# Shaping a minibinder against ElbB

A helical methionine of the bacterial isoprenoid biosynthesis glyoxalase ElbB sits among side chains from all three helices of a 65-residue minibinder. All structures and outcomes here are computed, and none has been confirmed by experiment.

Target sequence: MAKVGVVLAGCGAQDGAEIHESVITLLALDRAGAEVQIMAPDMDQFHVINHFNGDTMEPARNILVESSRIARGNIVPAATVSGDQFDALIFPGGTGMAKNIFDYAMTGPECTVISDIERLVREIIEAGKPLGAICIAPVMVAKVLQNMGREGKVTGGCDKQITADIQSMGIETEQAGAGDIVVDEENKIVSTPAYVEAKSIKEAAEGIEKLVATVLQLIG

Starting binder: SLRLFMLVQILDSPGFYRYFINYLRTKSEKKKKRIKKFLKQAKKFKDNLTEKQLRKIEFYERYVQ

In silico complex, binder last:
């Protein structure tokens, strides 16, 4: 039975993990019979967004607390786990991820990944284990590969600026539509655009389901 | 574009203004570098920004030097 870690950046789209991408990932893993451990950083979100009107809100929210809404309480702080506990990791996206887990939304390609998440990504890649990256998450993975001095390949979908930013980190890109995946066979990294390209939840689900299946197939 | 969307949310946020004010008080080199990186990114999209947003960038640039 495969044990898969899923890393959530909160509960949102704009201020946390993308809820659709997170739930589709969890459903696909459950249907495949994987043992899943959800995790998140225990720290404040960058900001809180009222998704009804786009405004920022008070009070502040905690990434782990908000992620626990998706996990239905079955979640651990990312600082308390290590890559040797898992056969694979999967990172759902969300523009909130690019604010909470790394600061790409603010700083672009010169972004920094928070230490607990960079550690987990390094541990999985160094162990030769599969890693799934959805939506904006491929940019975070590209940054960690750059910091490791490793070559790699991910998708930024068909988005020109995301693609250029990944390439500026020295990481190869391959274009993909919402229903497609891109596989870096050497590092066992699977990526898909989801809402970078998708126009509906059905379209996002197609690529994410292929990503989950491929990550599970690469275990072993 | 997704980059422009995220950038505008930050530029227009009260949180970023408070972050900048904290830099002015503390002169943190870390905050200075992050603000400069943000402004560099924002200027790439200048043709897609409002006049108000452009004035915000000019203000921040003036005081982050």
């Amino acid at each position: 039975m495969a044990k898969v870690g899923v890393v959530l950046a909160g509960c949102g789209a704009q201020d946390g993990a993308e809820i659709h991408e997170s739930v589709i990932t969890l459903l696909a893993l459950d249907r495949a019979g994987a043992e899943v451990q959800i995790m998140a950083p225990d720290m404040d979100q960058f900001h809180v967004i009222n998704h009804f009107n786009g405004d920022t809100m008070e009070p502040a929210r905690n990434i782990l607390v908000e992620s626990s809404r998706i996990a239905r309480g079955n979640i651990v702080p990312a600082a308390t786990v290590s890559g040797d506990q898992f056969d694979a990791l999967i990172f759902p996206g969300g523009t909130g991820m690019a604010k909470n887990i790394f600061d790409y939304a603010m700083t672009g390609p010169e972004c920094t990944v928070i230490s607990d998440i960079e550690r987990l990504v390094r541990e999985i890649i160094e162990a030769g284990k599969p890693l799934g990256a959805i939506c904006i998450a491929p940019v975070m993975v590209a940054k960690v590969l750059q910091n490791m001095g490793r070559e790699g390949k991910v998708t930024g979908g068909c988005d020109k600026q995301i693609t250029a930013d990944i390439q500026s980190m020295g990481i190869e890109t391959e274009q993909a539509g919402a229903g497609d995946i891109v596989v870096d066979e050497e590092n066992k990294i699977v990526s898909t655009p989801a809402y970078v390209e998708a126009k509906s939840i059905k379209e996002a689900a197609e690529g994410i389901e292929k990503l989950v299946a491929t990550v599970l197939q690469l275990i072993g | 574009s997704l980059r422009l969307f995220m950038l505008v949310q930050i530029l227009d946020s009260p949180g970023f203004y408070r972050y900048f004010i904290n830099y002015l008080r503390t002169k943190s080199e870390k905050k200075k570098k992050r603000i400069k990186k943000f402004l560099k990114q924002a200027k790439k999209f200048k043709d897609n920004l409002t006049e108000k947003q452009l004035r915000k960038i000019e203000f921040y640039e003036r005081y982050v030097q």

That methionine, target Met106, meets binder Ile10 on helix 1, Phe16 and Tyr19 on helix 2, and Arg34 and Phe38 on helix 3. Nearby, target Asp103, Glu110 and Asp165 form salt bridges with binder Arg34, Lys40 and Arg3, respectively. Each mutant is made from and compared with the current lead, initially the starting binder.

## Leu2Tyr/Arg3Ser

What happens with a ring and a small hydroxyl at the start of helix 1? Predicted affinity falls sharply, and the mutant cannot be placed reliably. In the current lead, Leu2 rests against target Thr95 and Ile162, while Arg3 reaches target Tyr104, Ala105, Gln161 and Asp165. Disturbing either set of contacts could be responsible.

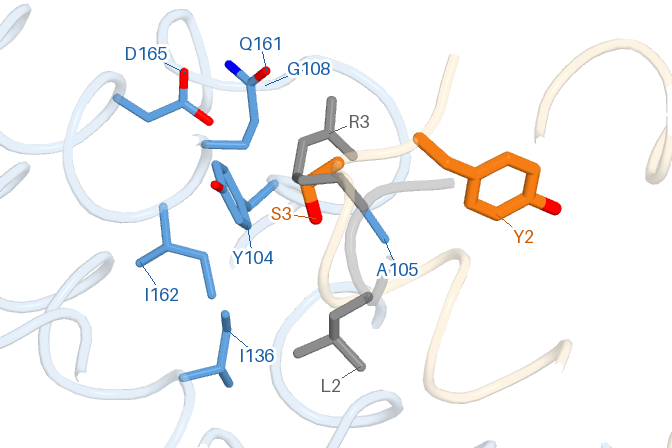
Leu2Tyr/Arg3Ser, with old side chains gray, new ones orange and target residues, including Tyr104, Ile162 and Asp165, blue. Throughout, dashed lines are the polar contacts of just the one model drawn; the text follows the consensus of the predictions, so the two can differ.

## Phe5Leu/Arg34Met

How does the binder fare with one less ring and one less charge? The pair is computed to be unfavorable. Leu5 loses the contact Phe5 makes with target Gln14. Met34 touches target Asp103, Met106 and Thr107 but cannot form arginine's salt bridge. Binder Phe16 and Tyr19 also leave target Met106, so the cost may be spread out.

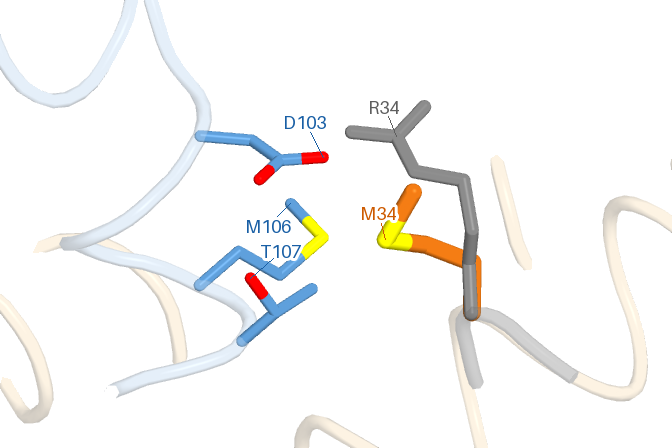
Arg34Met beside target Asp103, Met106 and Thr107.

## Leu2Glu/Tyr19Gln

What do more polar side chains do in helices 1 and 2? Predicted affinity falls steeply, with no dependable binding mode. Glutamate puts a charge where leucine meets target Thr95 and Ile162, and glutamine removes a ring from target Met106. Both plausibly suit nonpolar packing less well.

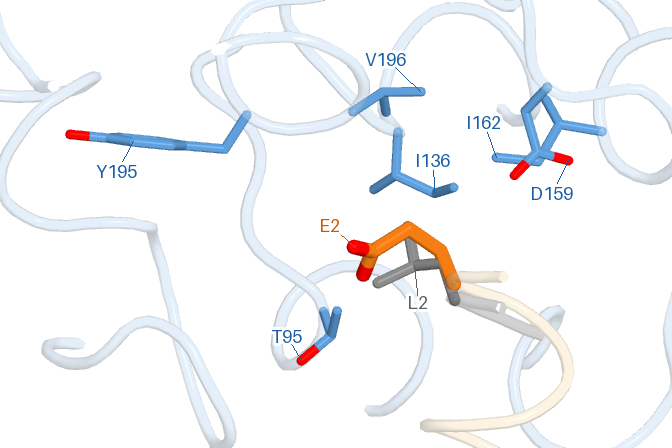
Leu2Glu with target Thr95, Ile136, Asp159 and Ile162.

## Phe5Leu/Phe16Tyr

What if one phenylalanine becomes aliphatic and another gains a hydroxyl? This is computed to be strongly unfavorable. Leu5 again misses target Gln14, and both Tyr16 and binder Tyr19 lose hold of target Met106. A hydroxyl may be awkward in that nonpolar cluster, though its effect is not isolated.

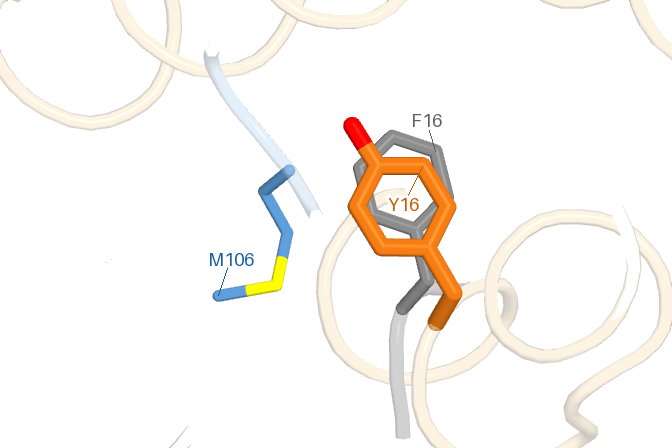
Phe16Tyr with target Met106.

## Arg3Tyr/Lys37Asn

What follows from making two basic residues neutral? Predicted affinity falls a long way. Tyr3 lies against target Tyr104, Gly108 and Gln161, without arginine's bridge to Asp165 or hydrogen bond to the Ala105 backbone. Asn37 hydrogen-bonds to target Glu110 but lacks lysine's packing along Thr107 and Glu110. Added contacts from binder Met6 and Ile10 do not compensate.

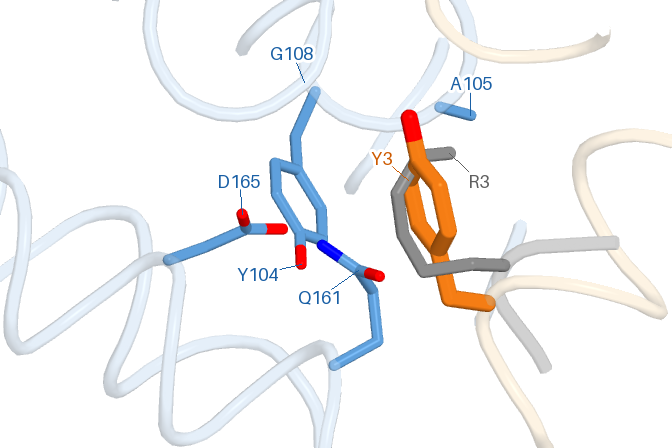
Arg3Tyr among target Tyr104, Gly108, Gln161 and Asp165.

## Phe38Val/Phe45Tyr

How does helix 3 respond to changes at two phenylalanines? The mutant is computed to be highly unfavorable, and its placement is uncertain. Valine may be too short to replace Phe38 against target Met106, and its branching suits helices poorly. The mutation of Phe45, which borders target Gln161, could also contribute.

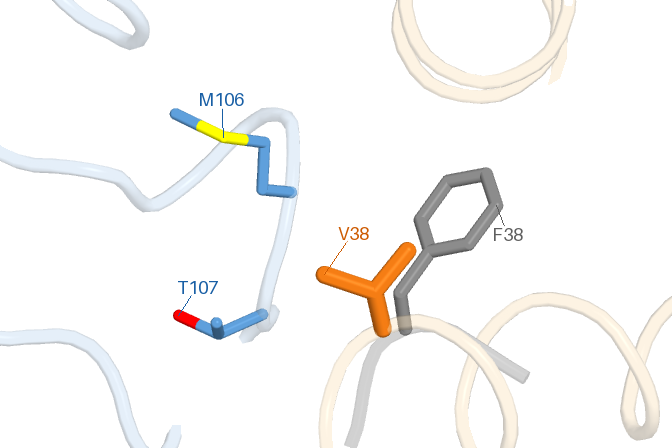
Phe38Val near target Met106 and Thr107.

## Arg3Thr/Phe16Met

What comes of a short polar residue in helix 1 and a flexible nonpolar one in helix 2? Predicted affinity rises, and this mutant becomes the current lead. Thr3 still contacts target Tyr104 and Gln161 while giving up the bonds to Asp165 and Ala105, so those bonds appear dispensable here. Met16 stays against target Met106, perhaps adapting to it better than a rigid ring. Neither mutation can be credited alone.

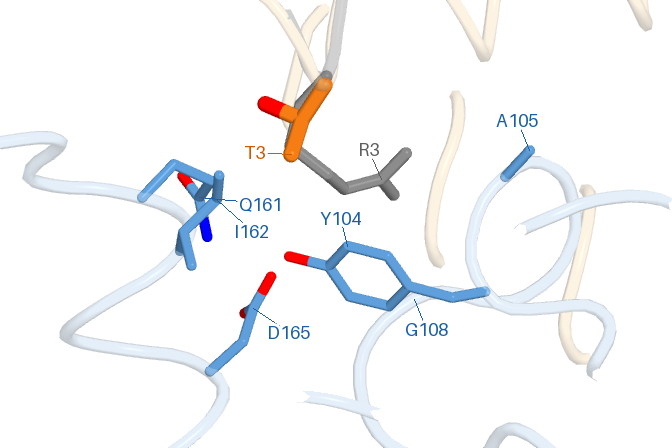
Arg3Thr among target Tyr104, Ala105, Gln161 and Asp165.

## Asn22Asp/Phe38Met

What is the effect of an acid in helix 2 and a methionine in helix 3? Predicted affinity falls markedly. Met38 touches target Met106 as Phe38 does, and binder position 22 has no lasting target contact in either form. The contacts leave this result unexplained.

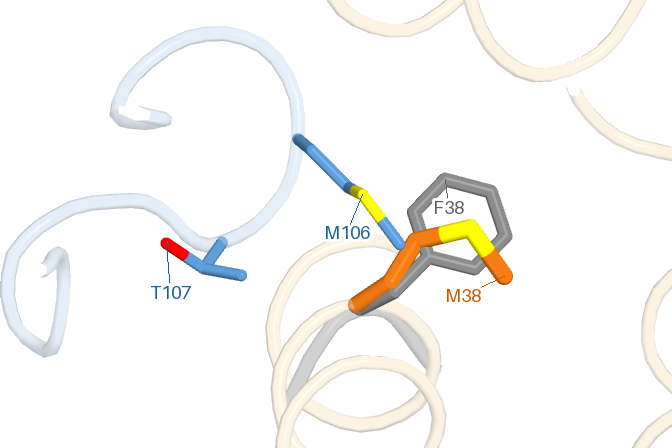
Phe38Met beside target Met106 and Thr107.

## Ile10Phe/Pro14Ile

How do larger hydrophobic residues fare where helix 1 leads into helix 2? They are computed to be very unfavorable, and no trustworthy complex emerges. Ile10 nestles among target Phe46, Lys99, Ala105 and Met106, where a ring may not fit. Replacing Pro14, which meets target Thr56, also removes a backbone restraint.

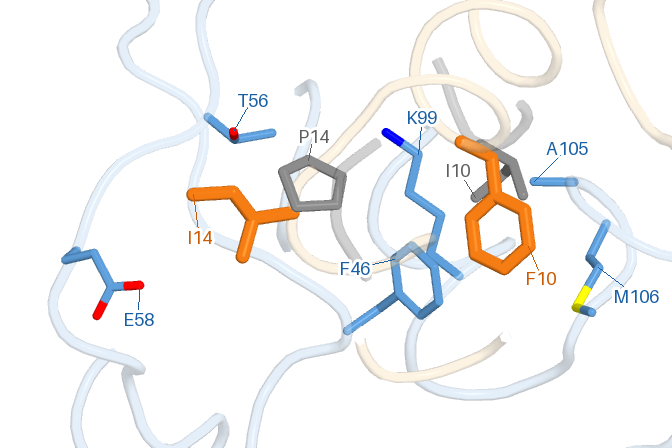
Ile10Phe/Pro14Ile laid onto the current lead's pose, with target Phe46, Thr56, Lys99 and Met106.

## Gly15Pro/Phe38Met

What if Phe38Met comes with a proline in helix 2? The pair is computed to be favorable and is carried forward in the current lead. Unlike glycine, Pro15 engages target His47 and Thr56, and binder Ser13 gains a hydrogen bond to that histidine. Met38 remains against target Met106. Since Asn22Asp/Phe38Met shares the methionine and the same parent, the difference lies in the partner mutations. Proline plausibly adds packing while stiffening the start of the helix.

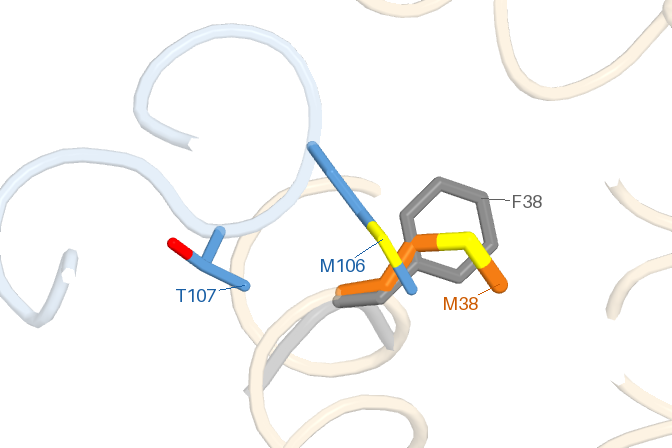
Phe38Met with target Met106 and Thr107.

## Leu7Tyr/Lys30Ala

What happens when helix 1 gains a ring and helix 3 loses a lysine? Predicted affinity falls sharply. Tyr7, like leucine, only grazes target Ala105 and Met106, and binder position 30 stays out of steady contact. Binder Lys44 gains a bridge to target Asp165, but binder Ser13, Gln41 and Phe45 lose target His47, Gly108 and Gln161, respectively. The effect may be indirect.

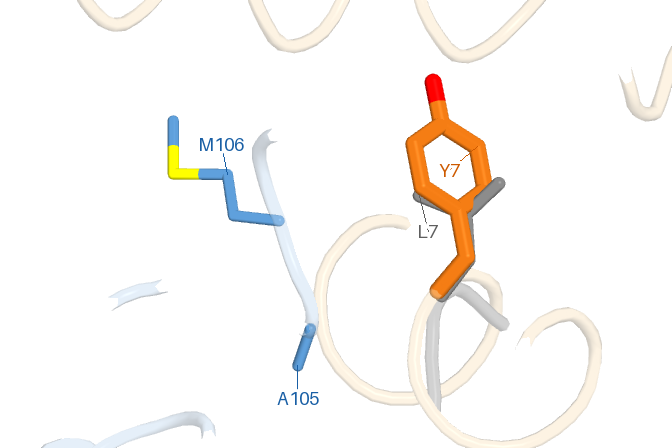
Leu7Tyr near target Ala105 and Met106.

## Leu2Met/Lys37His

How do methionine and histidine serve in place of leucine and lysine? They are computed to be strongly unfavorable, leaving the binder without a clear position. Leu2 contacts target Thr95, while Lys37 runs along target Thr107 and Glu110 and bonds to the latter's backbone. Histidine, shorter and mostly neutral, may not reproduce this, and methionine's different shape may matter too.

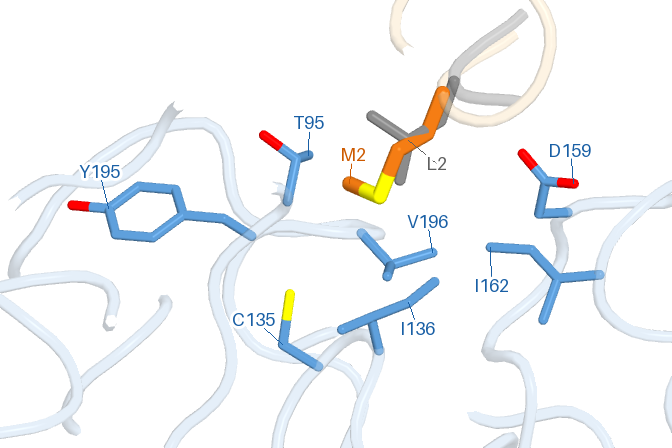
Leu2Met with target Thr95, Ile136, Ile162 and Val196.

## Met6Ile/Gln41Asn

What results from shortening two side chains while keeping their chemical character? Predicted affinity falls greatly. Ile6 keeps target Thr95 and Ala105 but loses Ala98 and Tyr104, suggesting that methionine's reach matters. Asn41 retains glutamine's contacts with target Thr107 and Gly108 and adds a hydrogen bond to the Met106 backbone, while binder Ser13 loses target His47. A new hydrogen bond need not mean a net gain.

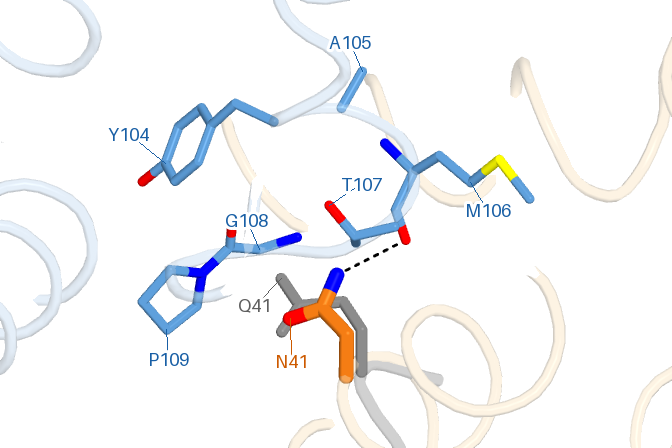
Gln41Asn beside target Met106, Thr107 and Gly108.

## Thr3Pro/Phe45Tyr

What do a proline in helix 1 and a hydroxyl in helix 3 bring? The combination is computed to be highly unfavorable. Pro3 keeps target Gln161 but trades Tyr104 for Ile162. Tyr45 adds a hydrogen bond to its packing with target Gln161, and binder Ser13 loses its bond to target His47. Proline may reseat helix 1, but either mutation could carry the cost.

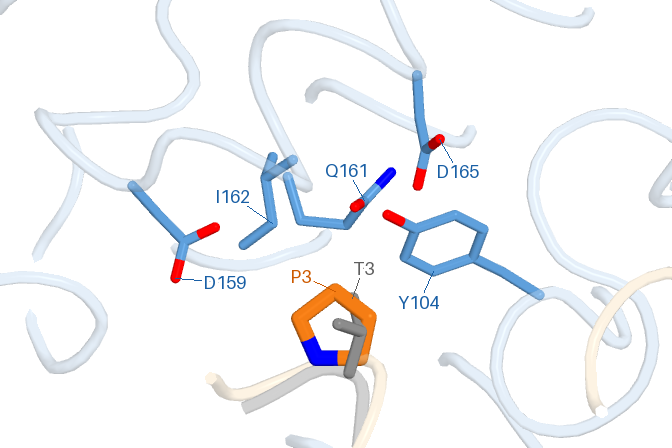
Thr3Pro among target Tyr104, Gln161 and Ile162.

## Leu7Tyr/Phe45Tyr

How do these two tyrosines behave together? Predicted affinity falls steeply. Tyr7 brushes target Ala105 and Met106 as lightly as leucine does, and Tyr45 has only a glancing contact with target Gln161, where Phe45 packs. A new bridge from binder Lys44 to target Asp165 does not rescue the pair. Every mutant containing Phe45Tyr fares much worse, which casts suspicion on it without isolating it.

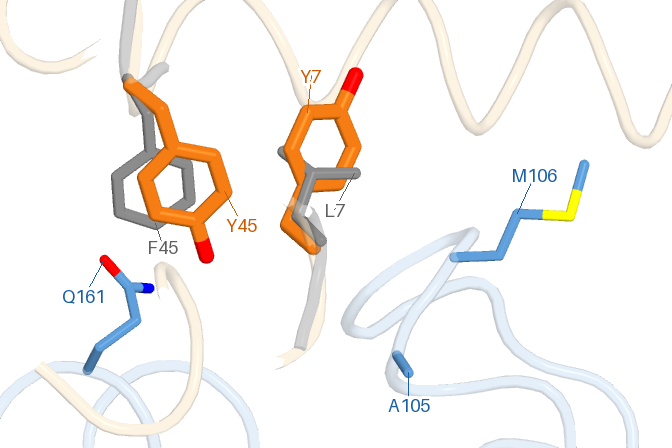
Leu7Tyr/Phe45Tyr with target Ala105, Met106 and Gln161.

## Leu7Tyr/Tyr17Asp

What if Leu7Tyr comes with an acid in helix 2? Predicted affinity rises, and both mutations enter the current lead. Tyr7 now settles against target Met106, and binder Lys44 bridges to target Asp165, although binder Ser13 and Phe45 lose target His47 and Gln161. That bridge also appears in the unfavorable Leu7Tyr mutants, so it cannot explain the gain alone. Binder position 17 has no steady target contact before or after, but aspartate there may indirectly help the new ring fit.

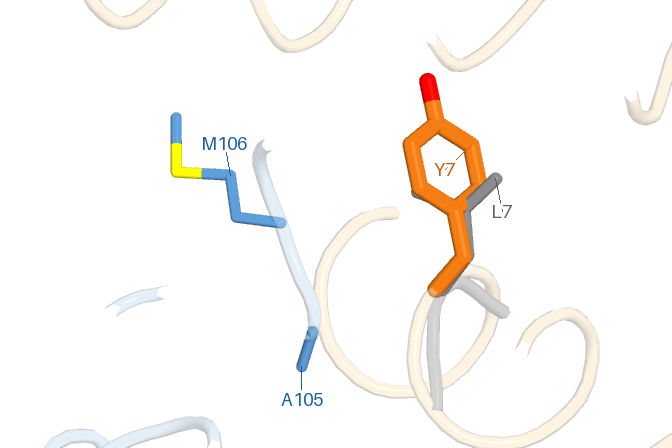
Leu7Tyr beside target Ala105 and Met106.

## Met6Asp/Lys44Gln

What follows from adding a negative charge and removing a positive one? This is computed to be very unfavorable, with no reliable docking. Met6 lies among target Thr95, Ala98, Tyr104 and Ala105, where a short carboxylate would probably shed water without finding a countercharge. Gln44 also cannot keep lysine's salt bridge to target Asp165.

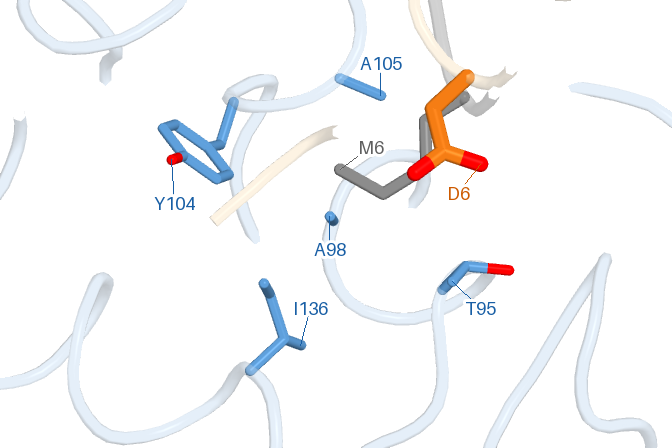
Met6Asp laid onto the current lead's pose, with target Thr95, Ala98, Tyr104 and Ala105.

## Pro15Ser/Lys44Asn

How do small polar residues fare in place of proline and lysine? Predicted affinity is essentially unchanged, and the current lead stays. Ser15 exchanges proline's packing with target His47 and Thr56 for packing and a backbone hydrogen bond with target Phe46, while binder Ser13 regains target His47. Asn44 loses target Asp165. Either that bridge is worth little or the new contacts offset its loss.

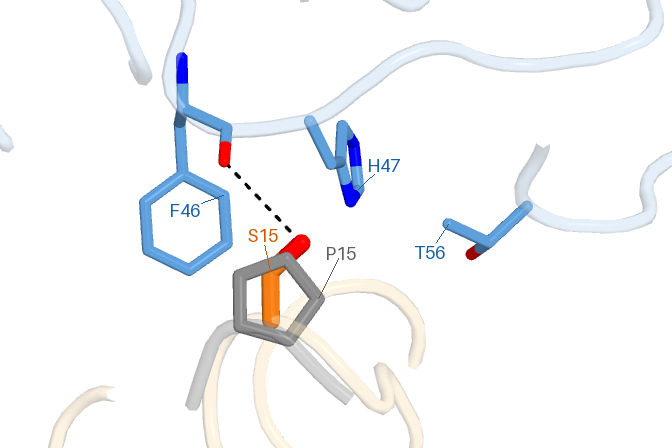
Pro15Ser with target Phe46, His47 and Thr56.

## The resulting design

The best design carries Arg3Thr/Leu7Tyr/Gly15Pro/Phe16Met/Tyr17Asp/Phe38Met, and its predicted affinity is far above that of the starting binder, with a confidently modelled interface.

Final binder: SLTLFMYVQILDSPPMDRYFINYLRTKSEKKKKRIKKMLKQAKKFKDNLTEKQLRKIEFYERYVQ

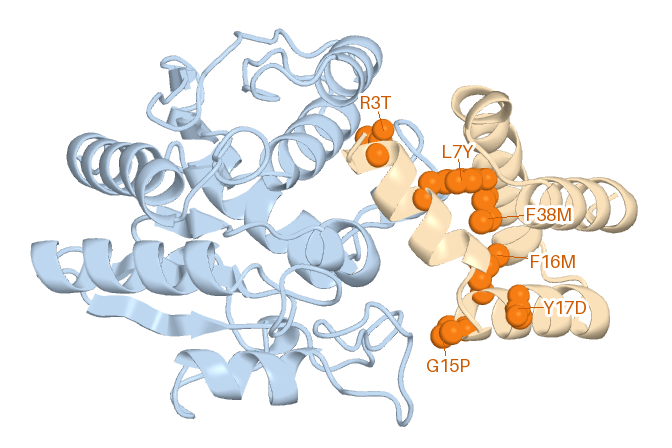
The final complex, with the target pale blue, the binder pale orange and side chains that differ from the start as orange spheres.

## What ElbB wants from a binder

The predictions favor a largely nonpolar enclosure for target Met106, built from binder Tyr7, Ile10, Met16, Met38 and the stalk of Arg34. Along helix 1, they favor Leu2 against target Thr95, the long Met6 reaching target Ala98 and Tyr104, and Thr3 beside target Tyr104 and Gln161. Binder Phe5 supplies a ring against target Gln14, and binder Gln9 hydrogen-bonds to target Gln14 and Lys99. At binder position 15, proline or serine can engage the target loop holding Phe46 and His47.

Around this core, the favored design meets acids with long basic side chains: binder Arg34 with target Asp103, binder Lys37 and Lys40 with target Glu110, and binder Arg18 with target Glu58. A bridge to target Asp165 appears optional.

Because the mutations come in pairs, the warnings are inferences. The predictions disfavor acids at binder positions 2 and 6, other replacements for Leu2, shorter side chains at 5, 6 and 37, a ring at 10, valine at 38, and tyrosine at 3, 16 or 45. They favor Leu7Tyr and Phe38Met only with particular partners, so each side chain around target Met106 is best judged together with the rest of the binder.